Designing a nanobody against tryptophan synthase alpha

The target is the alpha chain of tryptophan synthase from Ignavibacteriota, part of the enzyme that makes tryptophan. The site combines a helical stretch and its adjoining loop, another helix, and neighbouring loops rich in glycine. Every structure and binding outcome here is computed, and none has been measured.

Target sequence: MSYISNYIDTLNKNNRKALSIFLTAGFPNKTNFVDLAKSVLDSGADMIELGIPFSDPLADGPIIQATSKLALDAGVTSKDVLGYAEQISEHSNKPIVLMGYANPIKKYGIENFLRDAANAGAKGLIVPDVPLEEYDSFFNNEIVSQSERSQGLDVILLTTPTSSEERIKQIDKKSSGFVYCVSITGTTGVKDSFDDSTTDNLKRTYSLIQKNKMLIGFGISKPEDVKRFAPFCDGVIVGSRVMKSLLNGEERKETLKIIEQLSEACEL

Starting nanobody: EVQLVESGGGLVQAGGSLRLFCAASGFTVSDNFIAWLRQAPGKRREWVALISISGTTYYADSVKDRFTISRDNAKNTVSLQMNSLKPEDTAIYFCARLDADEPPLWGQGTQVTVSS

Co-folded model of the target and the binder:
Amino acid sequence: MSYISNYIDTLNKNNRKALSIFLTAGFPNKTNFVDLAKSVLDSGADMIELGIPFSDPLADGPIIQATSKLALDAGVTSKDVLGYAEQISEHSNKPIVLMGYANPIKKYGIENFLRDAANAGAKGLIVPDVPLEEYDSFFNNEIVSQSERSQGLDVILLTTPTSSEERIKQIDKKSSGFVYCVSITGTTGVKDSFDDSTTDNLKRTYSLIQKNKMLIGFGISKPEDVKRFAPFCDGVIVGSRVMKSLLNGEERKETLKIIEQLSEACEL
Amino acid sequence: EVQLVESGGGLVQAGGSLRLFCAASGFTVSDNFIAWLRQAPGKRREWVALISISGTTYYADSVKDRFTISRDNAKNTVSLQMNSLKPEDTAIYFCARLDADEPPLWGQGTQVTVSS
Repeated sequence: MSYISNYIDTLNKNNRKALSIFLTAGFPNKTNFVDLAKSVLDSGADMIELGIPFSDPLADGPIIQATSKLALDAGVTSKDVLGYAEQISEHSNKPIVLMGYANPIKKYGIENFLRDAANAGAKGLIVPDVPLEEYDSFFNNEIVSQSERSQGLDVILLTTPTSSEERIKQIDKKSSGFVYCVSITGTTGVKDSFDDSTTDNLKRTYSLIQKNKMLIGFGISKPEDVKRFAPFCDGVIVGSRVMKSLLNGEERKETLKIIEQLSEACEL
Repeated sequence: EVQLVESGGGLVQAGGSLRLFCAASGFTVSDNFIAWLRQAPGKRREWVALISISGTTYYADSVKDRFTISRDNAKNTVSLQMNSLKPEDTAIYFCARLDADEPPLWGQGTQVTVSS
């Protein structure tokens, strides 16, 4: 069982759904980013995701796209993000997950990136533009295979609401740590509706994911949203709400209060 | 009707200035993140400047210190003052309302052409 799976399982057995907070690495600025990330973990996040800034983050919403561009303009590199992960891991044993896109990782050198990420203390990696069919060519590496023994890196794959039963089972088999459940239906007012078809789809997906934990990465901006999704997942990933607070120039304590409130809602 | 309408584009010589306007109807600009983006021929749309709900401003490095985004709440508009224009600033400029959970609301765009 992977390190991240064991960690989430322990939380769930103590009547808590996992709270993962996404931050665009190096935003609002390089100098203060690590201290911000440490504070996010200390305020109730169970895990942290560091987004490697990229020019075409097509899997991300418009707020995260804006923060990614700002971080790129400030000169944040993949090497910087690995350095941030190292500093954060010196502070906390809570899992660090890196989120990056295929081209920057290829430019860094895939084998070198996987090794350096693991050595920096990252426990997981999400590469949303590497689909299941490209998994072996991208991730056939000892660092990834070690995740079965709670070492190396978990590679986390994504499901969508339209994924077939067979597709979900294949994703679960290849994924490690958790499966990231994203929503394509978010293009049509998902914020205002949590209808029966969404509930049925989540229940079905959850029943099919047997190897991994399942985290939902959509539709969550308030504690009420966490409570609505809690019956259908092992945890939640929150990015846009936190990044919106930072982009609005809100003081750190106000941003951390959002995290505290979301964390309280994760208790069952 | 909820919309954004850009104006103020045109032809200008390098080193010149233009001011673009983005007029909102059906919503209040000060309650929203408003951005300017641009698309040069054959290139992807890139963000240029952003003003947050609290009034904090952000700029792409390529336009920093030359462009200024501002908001006029009485007129319900956002503007982009563009100084020291360069030929590489030639593009269609769009304003957009950004939201965390919904697709952006786009205007139709206004052409800016900077001649050498």

Numbering runs sequentially along each chain, without an antibody scheme. At the start, the binder's CDR1 and CDR2 loops meet the helix end at target L247 and N248, its framework lies against target K69 and L70, and CDR3 reaches target P62, K191 and S240. Each trial changes the binder and is compared with the working design, the best so far.

Trial 1 is F33->Y + D101->N. In CDR1, F33 rests against target K244, L247 and N248, while D101 in CDR3 forms a salt bridge with target K191. Would you expect this pair to destabilise the complex?

Prediction: yes, the complex is likely destabilised. The variant has no reliable modelled position on the target. A hydroxyl added at a packed spot or the lost charge could be responsible.

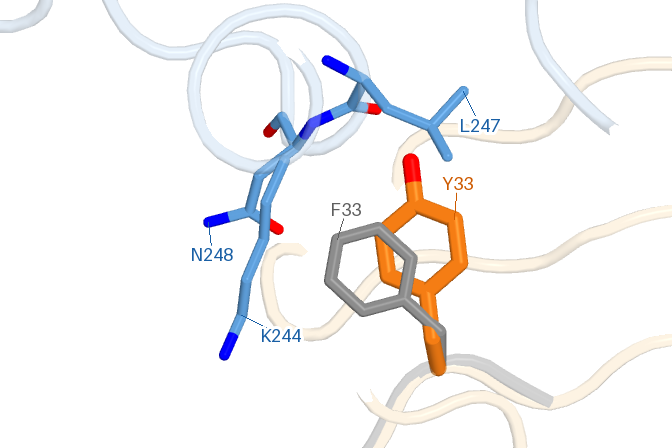
F33->Y laid onto the earlier pose beside target K244, L247 and N248, with the old side chain gray, the new one orange and the target blue. In every panel, a dashed line is a polar contact in that particular model; only those that persist from model to model count as bonds in the text.

Trial 2, F33->I + D101->G, changes the same ring and salt bridge. Should we expect the binder to improve?

Prediction: no, expect a decline. Again the placement is uncertain. Isoleucine lacks the ring's reach, and glycine gives up the charge while loosening the loop, so either may contribute.

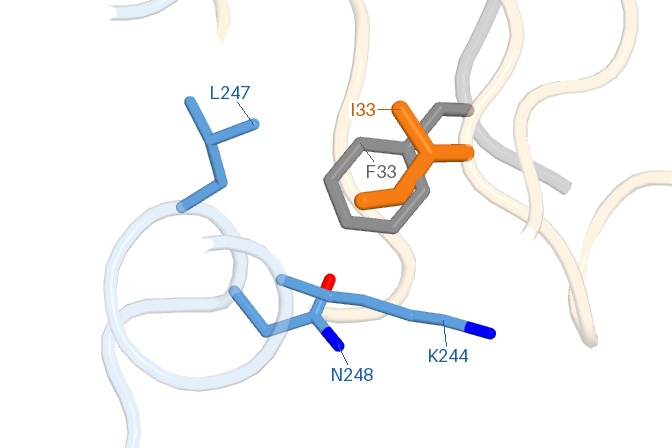
F33->I beside target K244, L247 and N248.

Trial 3 is D99->T, at a CDR3 residue that only grazes target P62 and I63. True or false: binding changes very little.

Prediction: false; binding deteriorates sharply, and no dependable pose emerges. Such slight contacts do not explain the loss. Perhaps the aspartate helps shape CDR3.

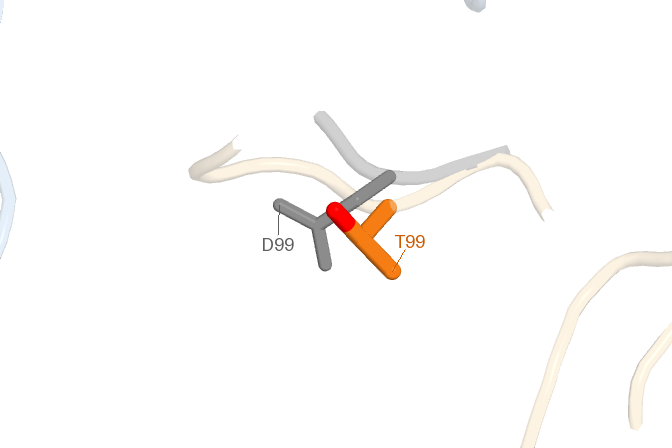
D99->T laid onto the earlier pose, with no target residue close enough to draw.

Trial 4 is A100->D. This CDR3 alanine touches target S240. Would you expect the replacement to destabilise the complex?

Prediction: no, the complex is likely stabilised. The aspartate lies against target G61, I63 and S240, and hydrogen bonds to S240 and the I63 backbone. A larger side chain probably uses space that alanine leaves empty. D100 joins the working design.

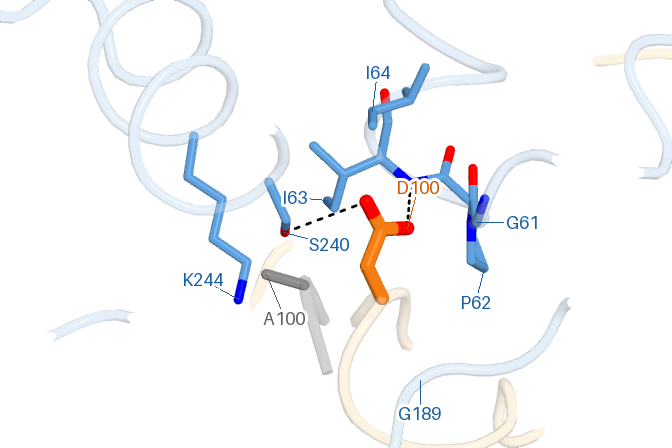
A100->D among target G61, I63, S240 and K244.

Trial 5 is F33->M + I53->Y. F33 now touches target I63 as well as K244, L247 and N248, and I53 in CDR2 hydrogen bonds to target N248 through its backbone. Should we expect an improvement?

Prediction: no, expect no meaningful change. The pose shifts, and methionine keeps the ring's partners except target I63. Tyrosine keeps the backbone bond, leans on target N248 and hydrogen bonds to target E250. Long, flexible methionine may stand in for the ring, though a loss and a gain could also cancel. Neither replacement is kept.

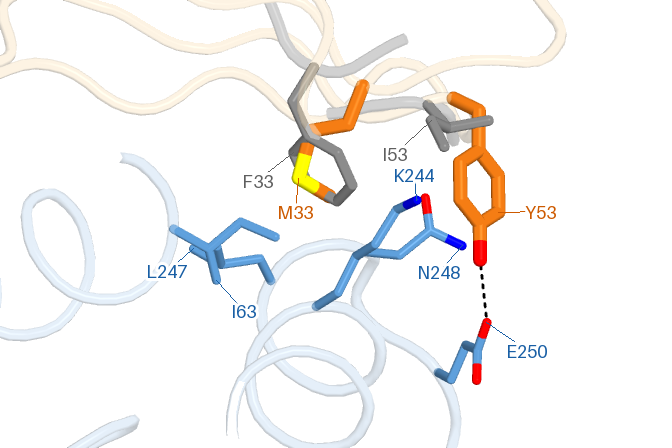
F33->M + I53->Y with target I63, K244, L247, N248 and E250.

Trial 6 is F33->L + D101->E. F33 spans the same patch, while D101 now only brushes target K191, G219 and K244. True or false: binding changes very little.

Prediction: false; binding deteriorates greatly. Glutamate gains hydrogen bonds to target K191 and S221 and a salt bridge with target K222. But leucine reaches only target L247, and binder S52 and S54 lose hydrogen bonds to target N248. Those losses seem to outweigh the gains, though neither replacement can be blamed alone.

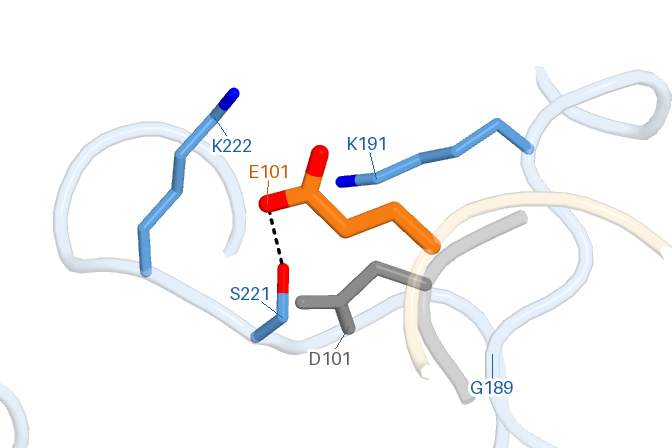
D101->E near target K191, S221 and K222, with the old binder laid onto the new pose.

Trial 7 is S54->T + Y58->D, both in CDR2. S54 hydrogen bonds to target N248. Y58 covers target F27, L70 and L247 and hydrogen bonds to the L247 backbone. Would you expect these to destabilise the complex?

Prediction: yes, it is likely destabilised severely, with no trustworthy pose. Putting a short acid where a ring covers hydrophobic residues is a plausible cause, although threonine could also disturb the turn.

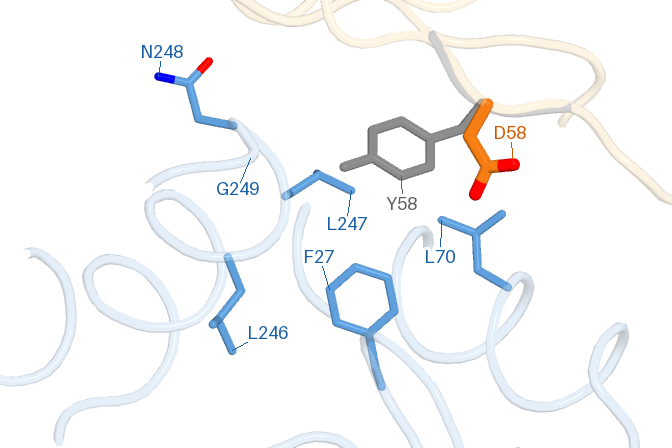
Y58->D laid onto the earlier pose near target F27, L70 and L247.

Trial 8 is L50->F + L98->I. L50 in CDR2 touches target L247, and L98 in CDR3 touches target P62. Should we expect a better binder?

Prediction: no, expect a steep decline. The variant cannot be placed with confidence. Both replacements stay hydrophobic, which suggests that shape matters: phenylalanine is bulkier, and isoleucine branches closer to the backbone.

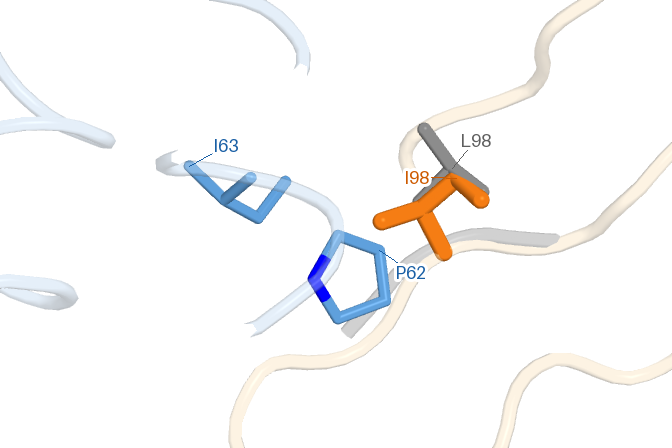
L98->I laid onto the earlier pose beside target P62 and I63.

Trial 9 is F33->T alone, replacing the ring that spans target I63, K244, L247 and N248. True or false: binding changes very little.

Prediction: false; binding deteriorates heavily, and the pose becomes unreliable. This time the loss belongs to position 33. Short, polar threonine probably cannot cover the patch that phenylalanine and methionine reach across.

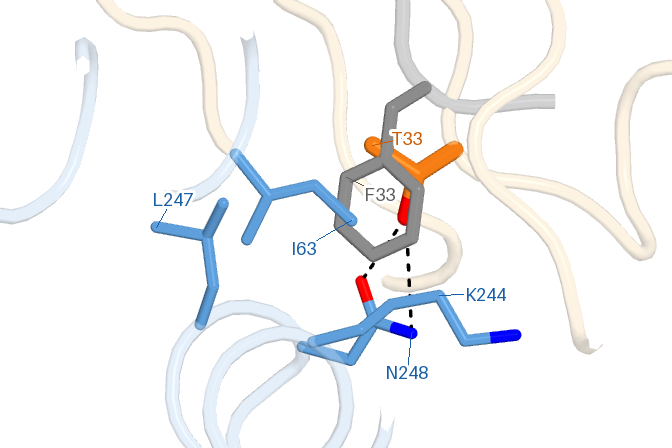
F33->T beside target I63, K244, L247 and N248.

Trial 10, L50->T + L98->I, returns to the leucines touching target L247 and P62, respectively. Would you expect it to destabilise the complex?

Prediction: yes, the complex is likely much less stable, and no convincing pose appears. Both a larger and a smaller residue at 50 have now fared poorly, but each came with L98->I, which could account for both results.

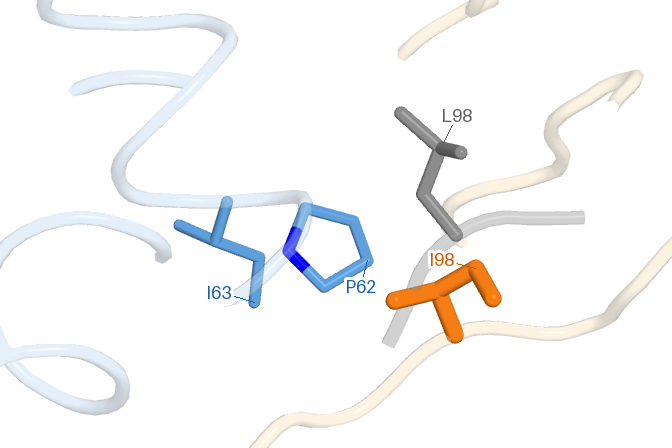
L98->I beside target P62 and I63.

Trial 11 is I53->T + T56->R, both in CDR2. I53 has its backbone bond to target N248, and T56 barely reaches target L247, N248 and G249. Should we expect the binder to improve?

Prediction: yes, a large improvement is expected. The pose shifts, and threonine keeps the backbone bond while adding a side-chain hydrogen bond to target N248. Arginine lies along target N248 and G249 and bonds to the N248 backbone. The pair probably helps by enclosing this helix end, where exposed polar groups need partners. Both enter the working design.

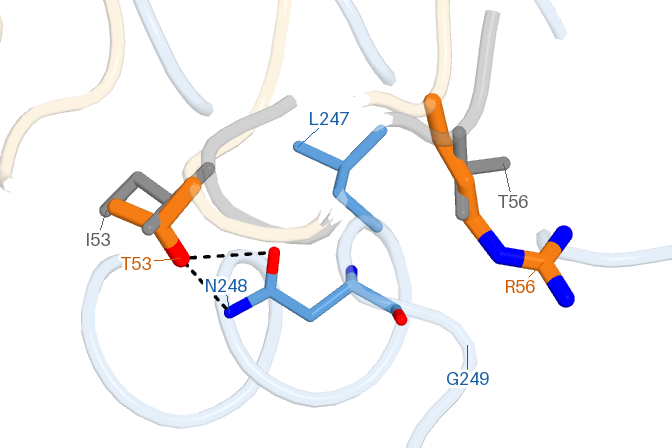
I53->T + T56->R around target L247, N248 and G249.

Trial 12 is L50->E. In the current pose, this leucine only skims target I63 and A66. True or false: binding changes very little.

Prediction: false; binding deteriorates badly. Glutamate sits loosely near target P62, I63, A66 and L247, and binder L98 loses a backbone hydrogen bond to target K244. These neighbours are nonpolar, so the likely cost is shielding a charge from water without giving it a partner.

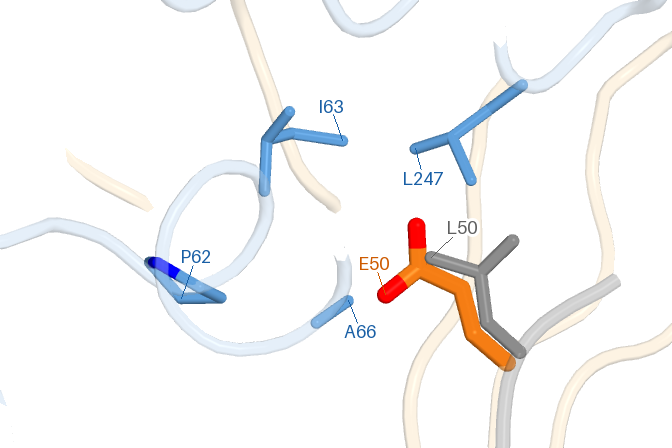
L50->E among target P62, I63, A66 and L247.

Trial 13 is P104->A, at a CDR3 proline resting against target P62. Would you expect it to destabilise the complex?

Prediction: no, the complex is likely stabilised. Alanine makes only glancing contact with target T188 and G189, but the pose shifts. Binder A35 and W47 now meet target P62, and W47 gains target Q65 while leaving K69 and L70. Removing the rigid proline may let the binder settle differently around that helix. A104 is carried forward.

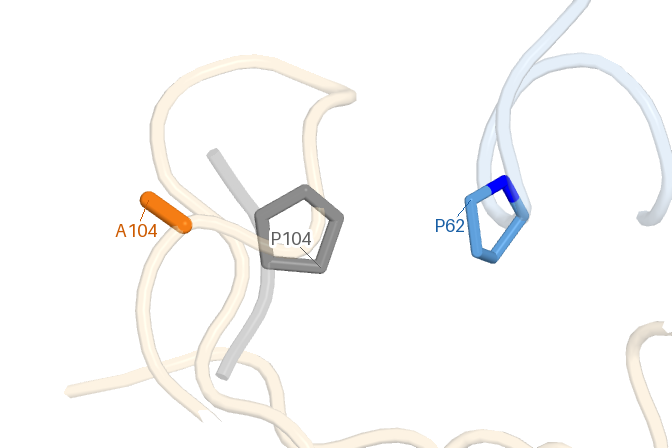
P104->A beside target P62.

Trial 14 is R56->T, restoring the original residue in place of the arginine that lies along target N248 and G249 and bonds to the N248 backbone. Should we expect an improvement?

Prediction: no, expect a decline. Threonine loses these contacts and only grazes target L247. Arginine therefore appears to contribute in its own right, probably through its reach. The separate value of binder T53 remains unknown.

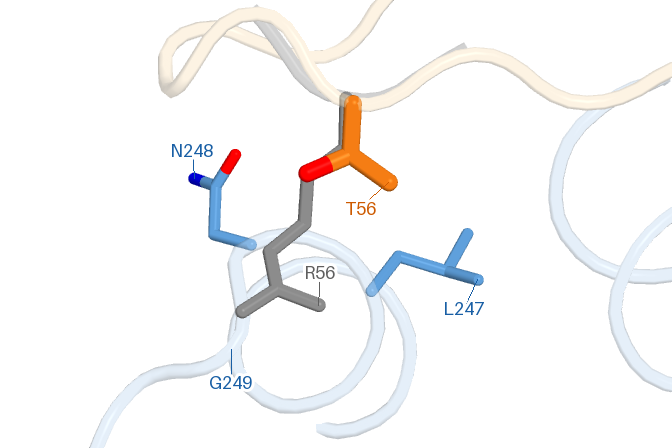
R56->T near target L247, N248 and G249.

Trial 15 is D100->L. The aspartate now hydrogen bonds to target S240. True or false: binding changes very little.

Prediction: true. Leucine gives up that bond but nestles against target G219, S221, S240 and R241, and binder K64 gains a salt bridge with target D73. New contacts seem to offset the lost bond, so the position may need bulk more than charge. The working design keeps D100.

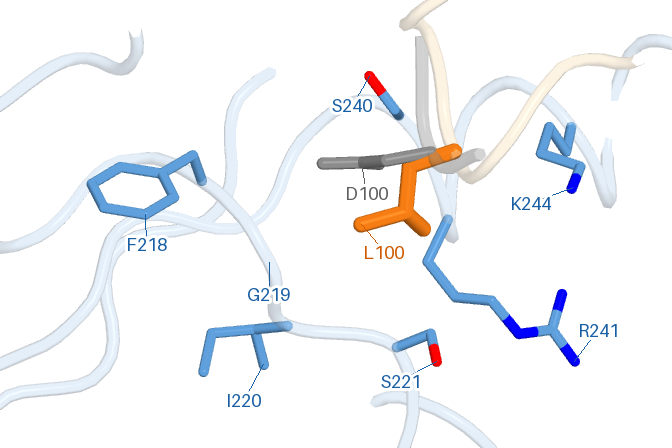
D100->L among target G219, S221, S240 and R241.

Trial 16 is R56->V, again at the arginine lying along target N248 and G249. Would you expect it to destabilise the complex?

Prediction: yes, the complex is likely destabilised. Valine scarcely reaches target L247, and new backbone bonds from binder L98 and D100 to target K244 do not make up the difference. Polar threonine and nonpolar valine fare alike, which suggests that both are too short.

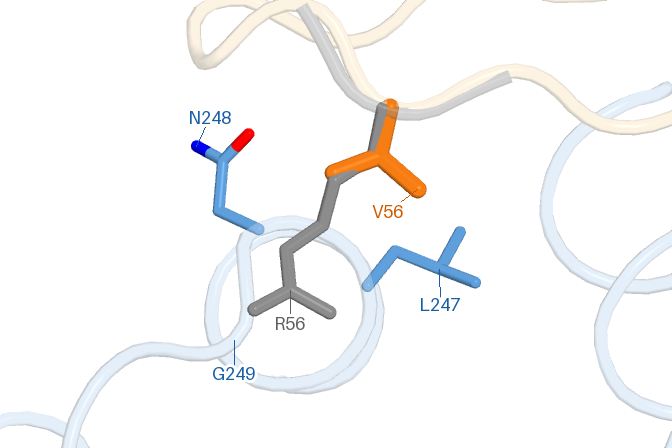
R56->V near target L247, N248 and G249.

Trial 17 is S54->R. The serine sits against target N248 and hydrogen bonds to it through both backbone and side chain. Should we expect the binder to improve?

Prediction: no, expect no meaningful change. Arginine keeps the backbone bond, touches target E250 and forms a salt bridge with target E254. The serine's side-chain bonds disappear, as does the bond from binder R56 to the target N248 backbone. The exchange looks roughly even, and S54 stays.

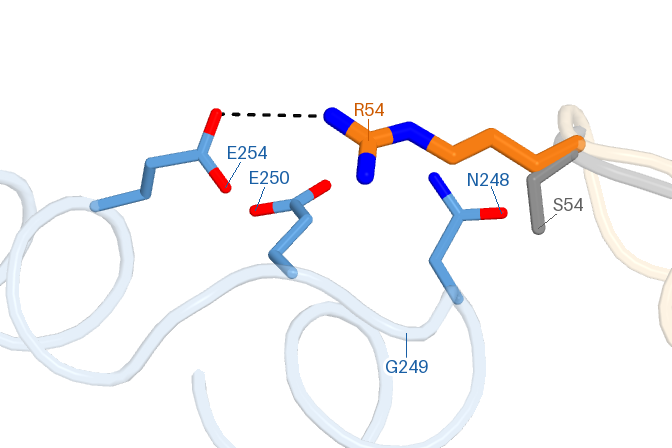
S54->R near target N248, G249, E250 and E254.

The best design overall comes from trial 13 and carries I53->T + T56->R + A100->D + P104->A. It is predicted to bind far better than the starting nanobody, and its interface is modelled with confidence.

Final nanobody: EVQLVESGGGLVQAGGSLRLFCAASGFTVSDNFIAWLRQAPGKRREWVALISTSGRTYYADSVKDRFTISRDNAKNTVSLQMNSLKPEDTAIYFCARLDDDEPALWGQGTQVTVSS

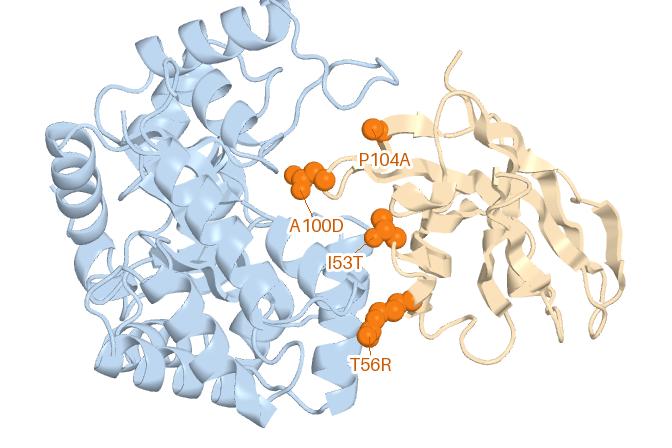
The final complex, with the target pale blue, the binder pale orange and the side chains that differ from the start as orange spheres.

The predictions favor a binder that surrounds target N248 with hydrogen bonds, here from S52, T53, S54 and a long arginine at 56. Beside these they favor a large nonpolar side chain at binder 33, spanning target I63, K244 and L247. Binder Y58 covers target L70 and L247, while W47, L50 and L98 supply hydrophobic contact along target P62, I63 and A66. Tyrosine 58 and leucine 98 look worth keeping, although they were only replaced in pairs.

In CDR3, the predictions favor retaining D99, something larger than alanine at 100 beside target S240, and alanine over proline at 104. Binder D101 ends up hydrogen bonding to the backbone of target G61, I63 and I64, though it was never tested alone. They disfavor a short polar residue at 33, an acid at 50 and short branched residues at 56. New salt bridges at the edge bring no predicted gain in the variants that also give up bonds to target N248.